The target was a type II toxin-antitoxin system toxin of the PemK/MazF family.

Target sequence: MIEEGDIWDYPYLWRWQDGRGETEGRKTRPCALAVKVAVTPQQTRLYFLAITSKKPDSKTTALQIPDTERHRARLSTDLDLWVILEECNVDILEDSFYFEQSGKIGQFSSTFLKNIKSELRAIIQKKKFLTVKRTD

Starting minibinder sequence: MTEEEEEDLKIDPEIDKELIKLKKILRKLQSELEDEVEENGPNSPEAIELRRKIYKVAKRVERLLDIQSEQNKRYLLKALN

The predicted pose of the binder on its target:
């Protein structure tokens, strides 16, 4: 099953890489599936947020993952982790080249998912928010 | 579904196709520049011309990526509400 709050191993492509013409992502990384929405009956969009162990600078909008959520989701317990909120990758489930349905790592609690969604809603309304659409 | 969302679905494949084309061109030019700089240095006439071409293509890529981002944000915002 593919559910919001899931954490997937996904070949995330940063917007700066996309702008340079890169298409495949350099490595897979844990990514949070923040939103799953059917735009039409034949098109389901998946919105992935990158998870990183690199501490964001003060200009980067990010949400630190609480220790309890790291343990719950089977993420690293030795490193602080952040969900990046300034950009996402968008993939179309029905024809995705990059999404591997065997790559589920874990899942956040519904409470932390609600926090992520609340922060996303605020950022999208107030700041530049970037998407990278994953195509073949 | 709003009028903008319907129009986005019609334009979306054309933007994808154009981005694929432009990104291939951009990667090719970047590779040519790397070769030129290695051979003749960063300030040869060819390197200068390649950087000018790269800038032009990269700006077009950025404009299309911005359009695509605005389209994808509409679906995301709707789903968050």
């Amino acid at each position: 099953m593919i559910e919001e709050g899931d954490i997937w191993d996904y070949p995330y492509l940063w917007r700066w890489q996309d702008g340079r013409g890169e298409t495949e992502g350099r490595k897979t990384r844990p990514c949070a599936l923040a939103v799953k929405v059917a735009v039409t009956p034949q098109q389901t969009r998946l919105y992935f947020l990158a998870i990183t162990s690199k501490k964001p600078d003060s200009k980067t909008t990010a949400l630190q993952i609480p220790d309890t959520e790291r343990h719950r989701a089977r993420l690293s317990t030795d490193l602080d982790l952040w969900v990046i909120l300034e950009e996402c990758n968008v993939d179309i489930l029905e024809d995705s080249f990059y999404f591997e349905q065997s790559g589920k790592i874990g899942q956040f609690s519904s409470t932390f998912l609600k926090n992520i969604k609340s922060e996303l809603r605020a950022i999208i309304q107030k700041k530049k928010f970037l998407t990278v659409k994953r195509t073949d | 579904m709003t009028e903008e969302e319907e129009e986005d679905l019609k334009i979306d494949p054309e933007i994808d196709k154009e981005l694929i084309k432009l990104k291939k061109i951009l990667r090719k030019l970047q590779s040519e520049l790397e070769d030129e700089v290695e051979e003749n240095g960063p300030n040869s006439p060819e390197a200068i011309e390649l950087r000018r071409k790269i800038y032009k293509v990269a700006k077009r890529v950025e404009r299309l990526l911005d359009i695509q981002s605005e389209q994808n944000k509409r679906y995301l915002l709707k789903a968050l509400n």

Every structure and binding outcome described here was predicted by computer, not measured.

The first design carried K23A+L77F+L80Q. Binder K23 had formed a salt bridge with target D18, L77 had touched target I124, and L80 had rested among target V35, K117, L120 and R121. The modelled interface deteriorated sharply, leaving the starting design as the incumbent, the best so far. The variant could not be placed reliably on the target, perhaps because it both lost a charge pair and put a polar amide against a largely nonpolar patch.

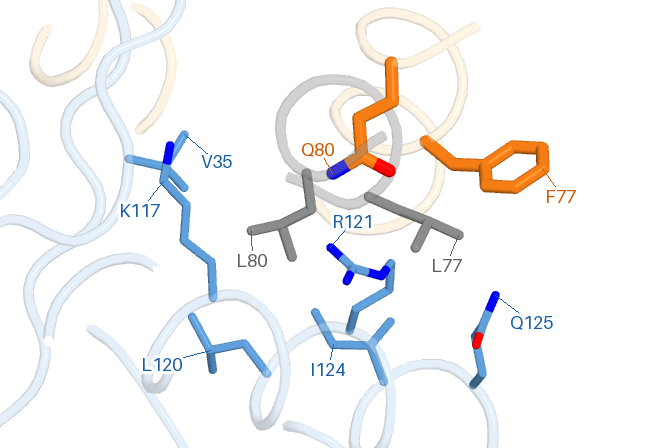
L80Q and L77F are overlaid on the starting pose near target V35, L120, R121 and I124, with old side chains gray, new ones orange and target residues blue. Dashes in these pictures mark polar contacts in a single prediction; the discussion ignores those that don't recur across predictions.

Next came M1Y+K73F. Binder M1 had only grazed target V39 and T40, while K73 had lain against target F129. The pair was predicted to weaken binding greatly. No dependable pose emerged, so contacts could not explain the result.

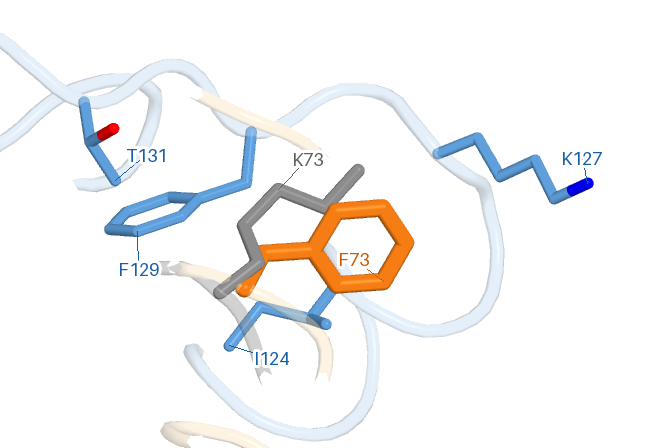
K73F is shown with target I124, K127, F129 and T131.

In D16V+E62D+K73R, the binder's original acids had formed salt bridges, D16 with target K133 and E62 with target R15, and K73 had touched target F129. The modelled interface deteriorated markedly. D62 kept its bridge, but V16 merely brushed target D136, and R73 shifted to target I124 and K127. Binder S69 also lost hydrogen bonds to target R15 and T131. Removing the charge at position 16 was one plausible cause.

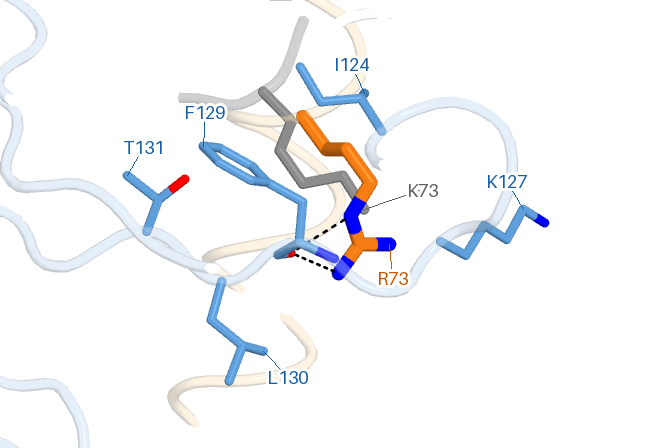
K73R appears beside target I124, K127 and F129.

K23N+Q30L altered the binder's first helix, where K23 had paired with target D18 and Q30 had hydrogen-bonded to the backbone of target R20. Binding was predicted to weaken. N23 retained only the contact with target G21, and L30 scarcely reached target R20. Asparagine lacks the charge and leucine the polar side chain for those original interactions, so either could have contributed.

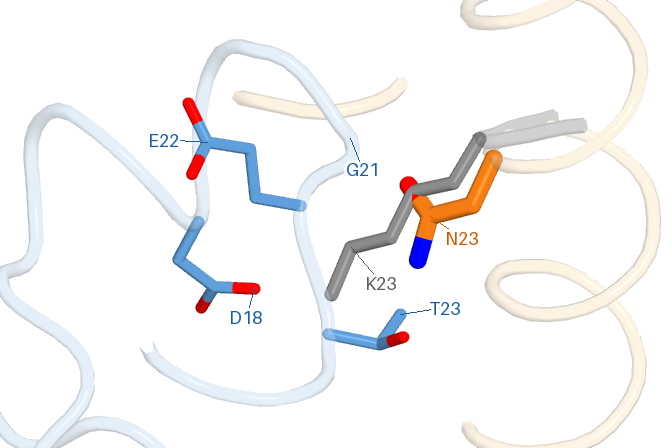
K23N is drawn with target D18, G21, E22 and T23.

Another design combined I15L+D16S+Q68S. Binder I15 had made no steady contact, whereas D16 and Q68 had both leaned on target K133, the aspartate through a salt bridge as well. The modelled interface deteriorated. Both serines hardly touched K133, suggesting that short, neutral side chains left this target lysine poorly supported.

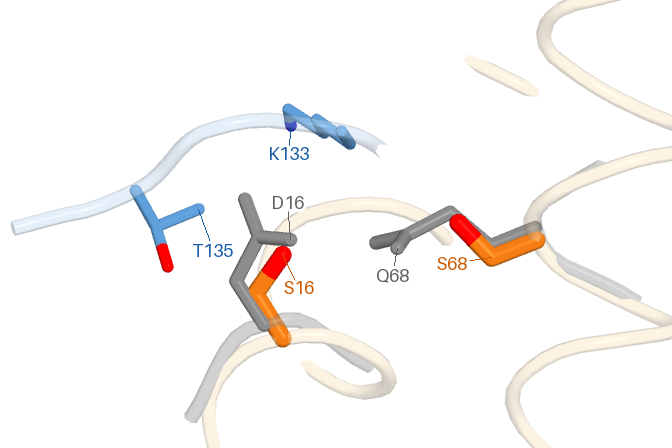
D16S and Q68S are shown near target K133 and T135.

D12Y+K23R+S69A changed polar residues on both binder helices. D12 had bridged target R45 and K133, K23 had paired with target D18, and S69 had hydrogen-bonded to target R15 and T131. Predicted binding weakened severely, and no reliable arrangement was found. Arginine preserved the charge at position 23, making the lost carboxylate and hydroxyl natural suspects, though neither was tested alone.

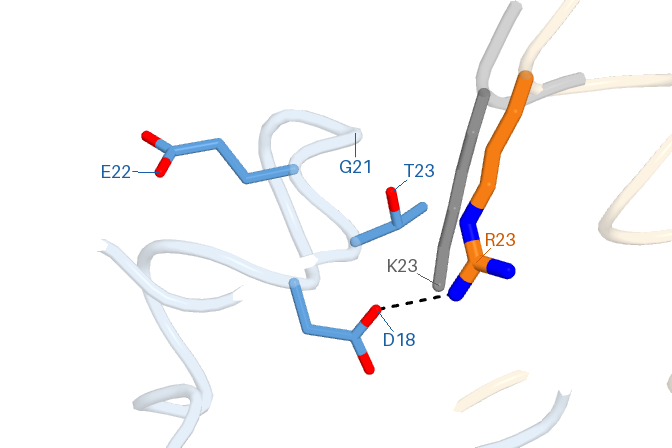
K23R appears with target D18, G21, E22 and T23.

With P13K+N72Q, binder P13 had lacked a steady partner, while N72 had hydrogen-bonded to target R45, Y47 and T131 and touched target V90. The modelled interface improved, and this design became the incumbent. Q72 stayed against target V90 and T131 and now used its side chain, rather than its backbone, to bond to target Y47. Binder K73 gained contact with target I124, and L77 with target Q125, although D12 lost its bridge to target R45. Glutamine's longer reach may have helped, but so may removing a proline from the first helix.

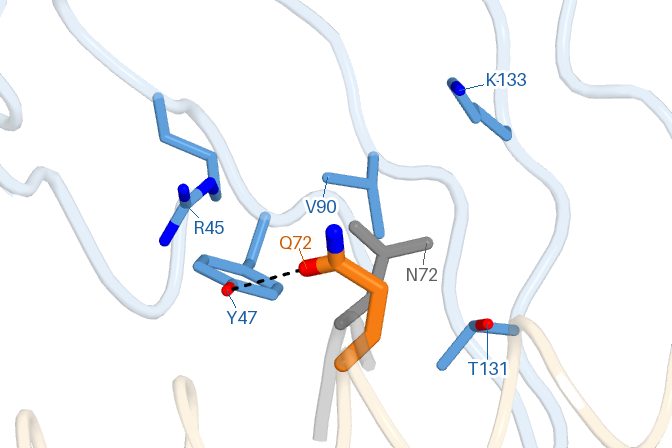
N72Q is shown among target R45, Y47, V90 and T131.

On that background came E62Y+L76K. Binder E62 had paired with target R15, and L76 had nestled among target V35, Y47, I124 and F129. The substitutions were predicted to weaken binding drastically and were dropped. There was no trustworthy pose to inspect, but burying a lysine among hydrophobic residues is usually costly, and tyrosine could not supply the lost negative charge.

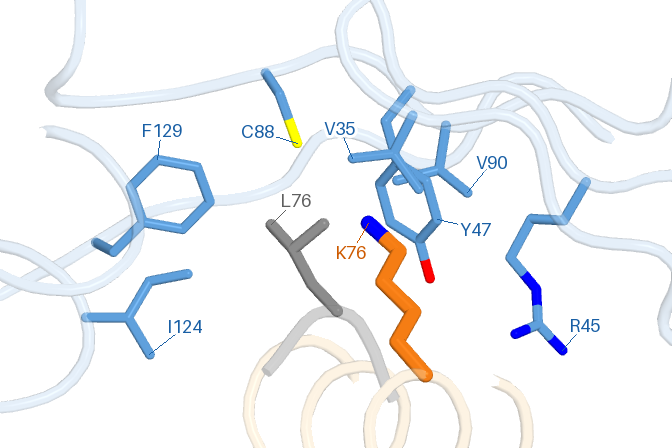
L76K is overlaid on the incumbent's pose near target V35, Y47, I124 and F129.

R51A+K73I+L80W lay entirely in the binder's second helix. R51 had no steady target contact, K73 had touched target I124 and F129, and L80 had sat against target V35, K117, L120 and R121. Binding was predicted to strengthen, so all three joined P13K+N72Q in a new incumbent. W80 kept the leucine's neighbours and also reached target I124, while I73 rested on target F129. Binder D12 regained its bridge to target R45, although Q72 lost its side-chain bond to target Y47. The broad indole ring plausibly covered the nonpolar patch more fully, but its share of the gain was not isolated.

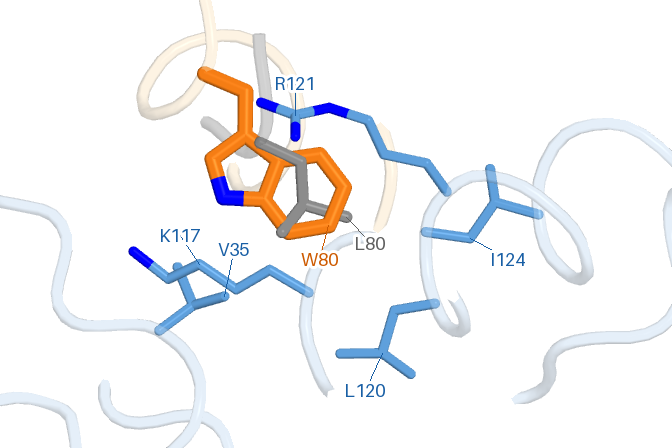
L80W is drawn with target V35, K117, L120, R121 and I124.

In E62P+D66R+S69I, both binder acids had formed salt bridges with target R15, and S69 had bonded to the backbone of target T131. The modelled interface deteriorated greatly, with no credible placement of the binder. Each substitution was a possible culprit: proline disrupts helices, arginine would face another positive charge, and isoleucine adds bulk while removing a hydroxyl.

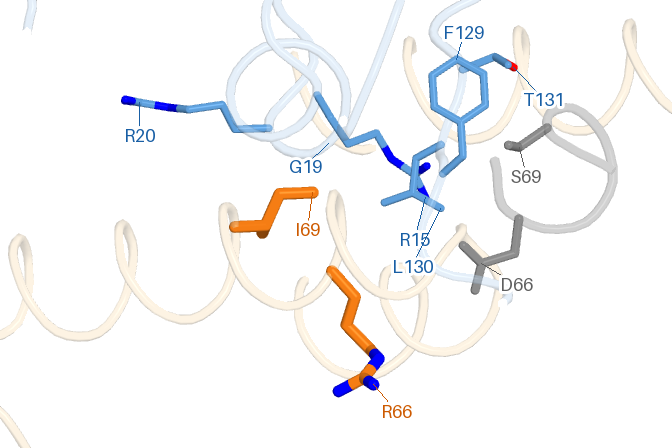
S69I and D66R are overlaid on the incumbent's pose near target R15, L130 and T131.

E5Q+L76I paired binder E5, which had no steady partner, with L76, which had touched target V35, Y47 and I124. Predicted binding was essentially unchanged, and the incumbent stayed. I76 touched the same three residues and Q5 grazed target V39, while binder W80 lost contact with target V35 and K117. The site at position 76 apparently tolerated another aliphatic side chain of equal size.

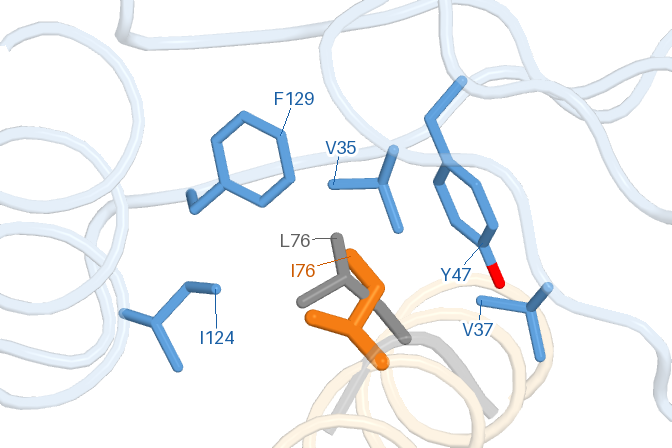
L76I appears among target V35, V37, Y47 and I124.

Then came M1R+Q68Y+Y75R. Binder M1 had just brushed target T40, Q68 had leaned on target K133, and Y75 had lain against target V39 and R45. This design was predicted to weaken binding substantially and gave no dependable pose. Placing an arginine beside target R45 may have traded aromatic packing for repulsion, though the other substitutions could also have mattered.

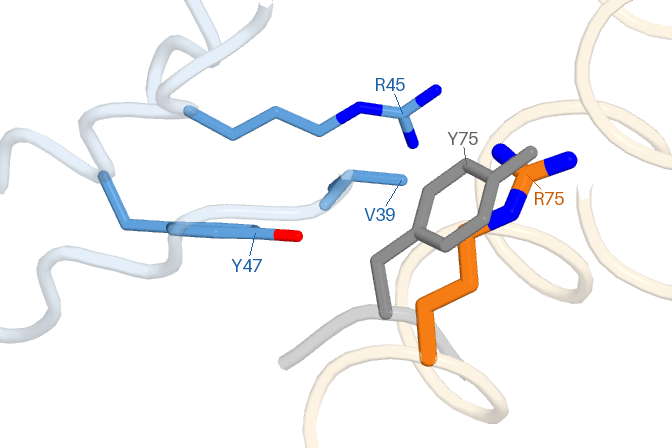
Y75R is shown with target V39, R45 and Y47.

K23Q+Q72N restored the starting residue at position 72. Binder K23 had paired with target D18, and Q72 had bonded to target R45 and Y47 while touching target V90, T131 and K133. The modelled interface deteriorated steeply. Q23 lost the salt bridge, and N72 kept its hydrogen bonds but no longer reached target K133. Binder D16 also lost packing against target K133 and T135. Both the missing charge and the shorter amide may have contributed.

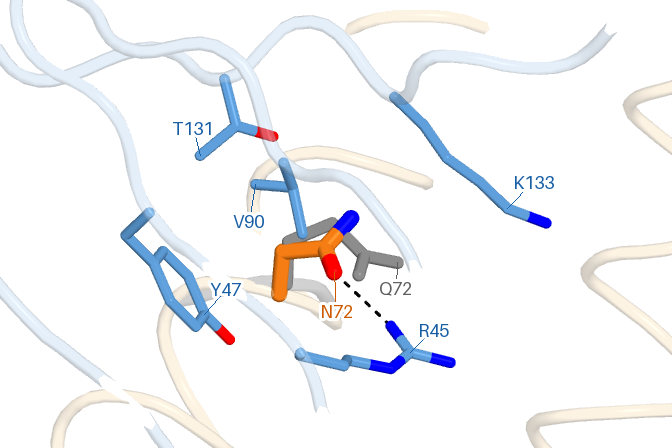
Q72N is drawn beside target R45, Y47, V90, T131 and K133.

For R60E+L76I, binder R60 had made no lasting target contact, and L76 had sat against target V35, Y47 and I124. The modelled interface held about level, and neither substitution was carried forward. I76 touched target Y47 and I124 but not V35, and binder W80 again lost some packing. Isoleucine once more seemed acceptable without offering an advantage.

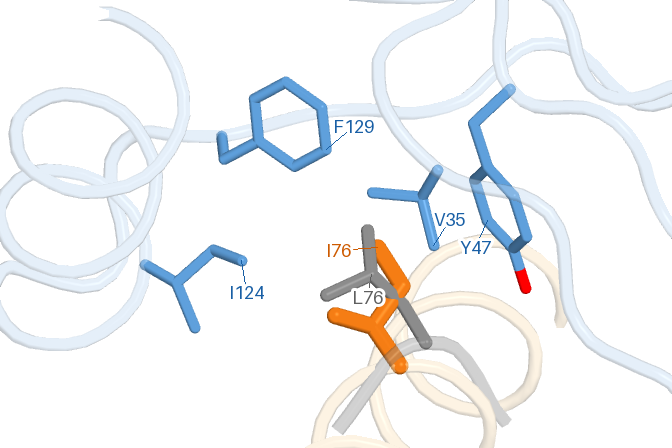
L76I is shown near target V35, Y47, I124 and F129.

D12K+S69L+L76F replaced the binder's aspartate bridging target R45 and K133, its serine bonded to the backbone of target T131, and its leucine against target V35, Y47 and I124. Predicted binding weakened dramatically, and the complex could not be modelled with confidence. Charge reversal beside two basic residues probably introduced repulsion, and the larger side chains may have crowded their sites.

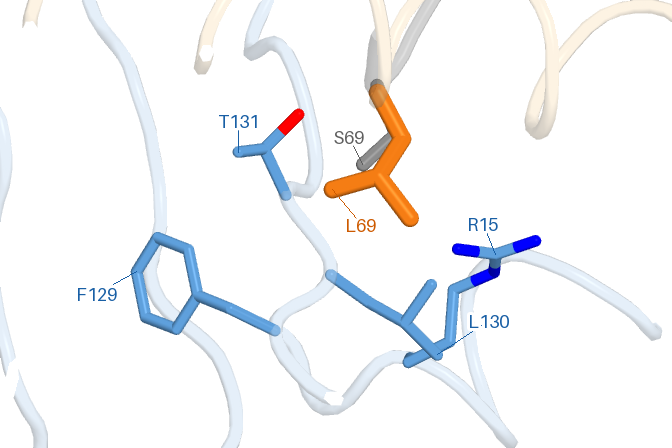
S69L is overlaid on the incumbent's pose beside target R15, F129, L130 and T131.

In L9H+D66V+I73R, binder L9 had touched target V39, D66 had paired with target R15, and I73 had rested on target F129. The modelled interface deteriorated heavily. H9 made no steady contact, V66 scarcely met target R15, and R73 moved against target I124 and the like-charged K127. Lost packing, a lost salt bridge and repulsion plausibly acted together.

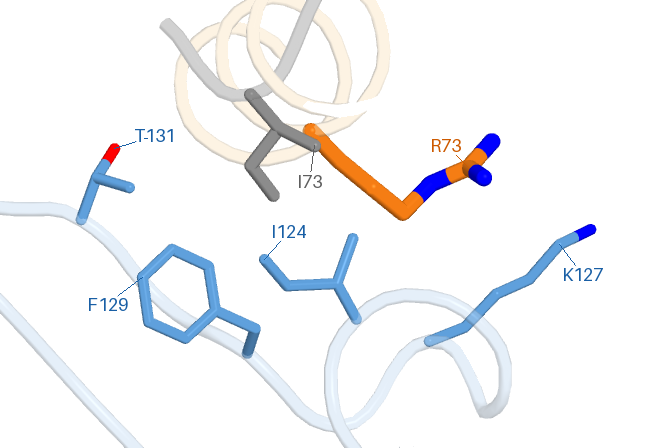
I73R appears with target I124, K127, F129 and T131.

The best design overall therefore carried P13K+R51A+N72Q+K73I+L80W. Its interface was modelled with confidence, and its predicted binding was far better than the starting design's.

Final sequence: MTEEEEEDLKIDKEIDKELIKLKKILRKLQSELEDEVEENGPNSPEAIELARKIYKVAKRVERLLDIQSEQQIRYLLKAWN

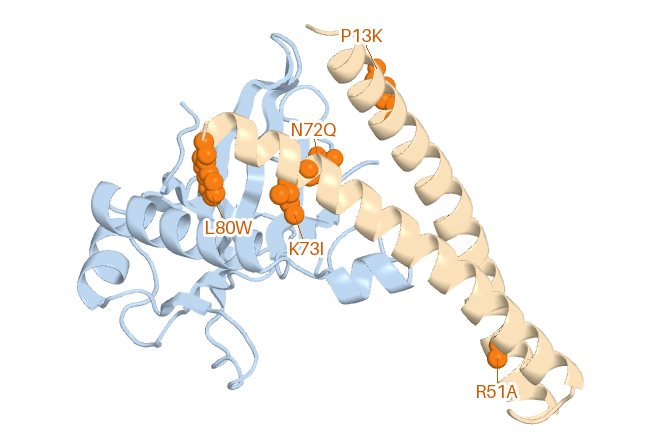
The whole final complex shows the target in pale blue and the binder in pale orange, with side chains that differ from the start as orange spheres.

Taken together, the predictions favor acidic binder residues facing the target's basic ones: D12 toward R45 and K133, D16 toward K133, and E62 and D66 toward R15. They also favor lysine at binder position 23 for target D18, a hydrogen-bonding side chain at 30 for the backbone of target R20, a small hydroxyl at 69 for target T131, and glutamines at 68 and 72 beside target K133.

For nonpolar packing, they favor binder L9 and Y75 against target V39, isoleucine at 73 against target F129, leucine or isoleucine at 76 against target Y47 and I124, and tryptophan at 80 across the patch around target V35 and L120. They argue against neutralizing or reversing the paired charges, adding bulk at 69, arginine or phenylalanine at 73, positive charge at 75 or 76, and a polar amide at 80. Because substitutions always came in groups, each of these positional preferences remains an inference.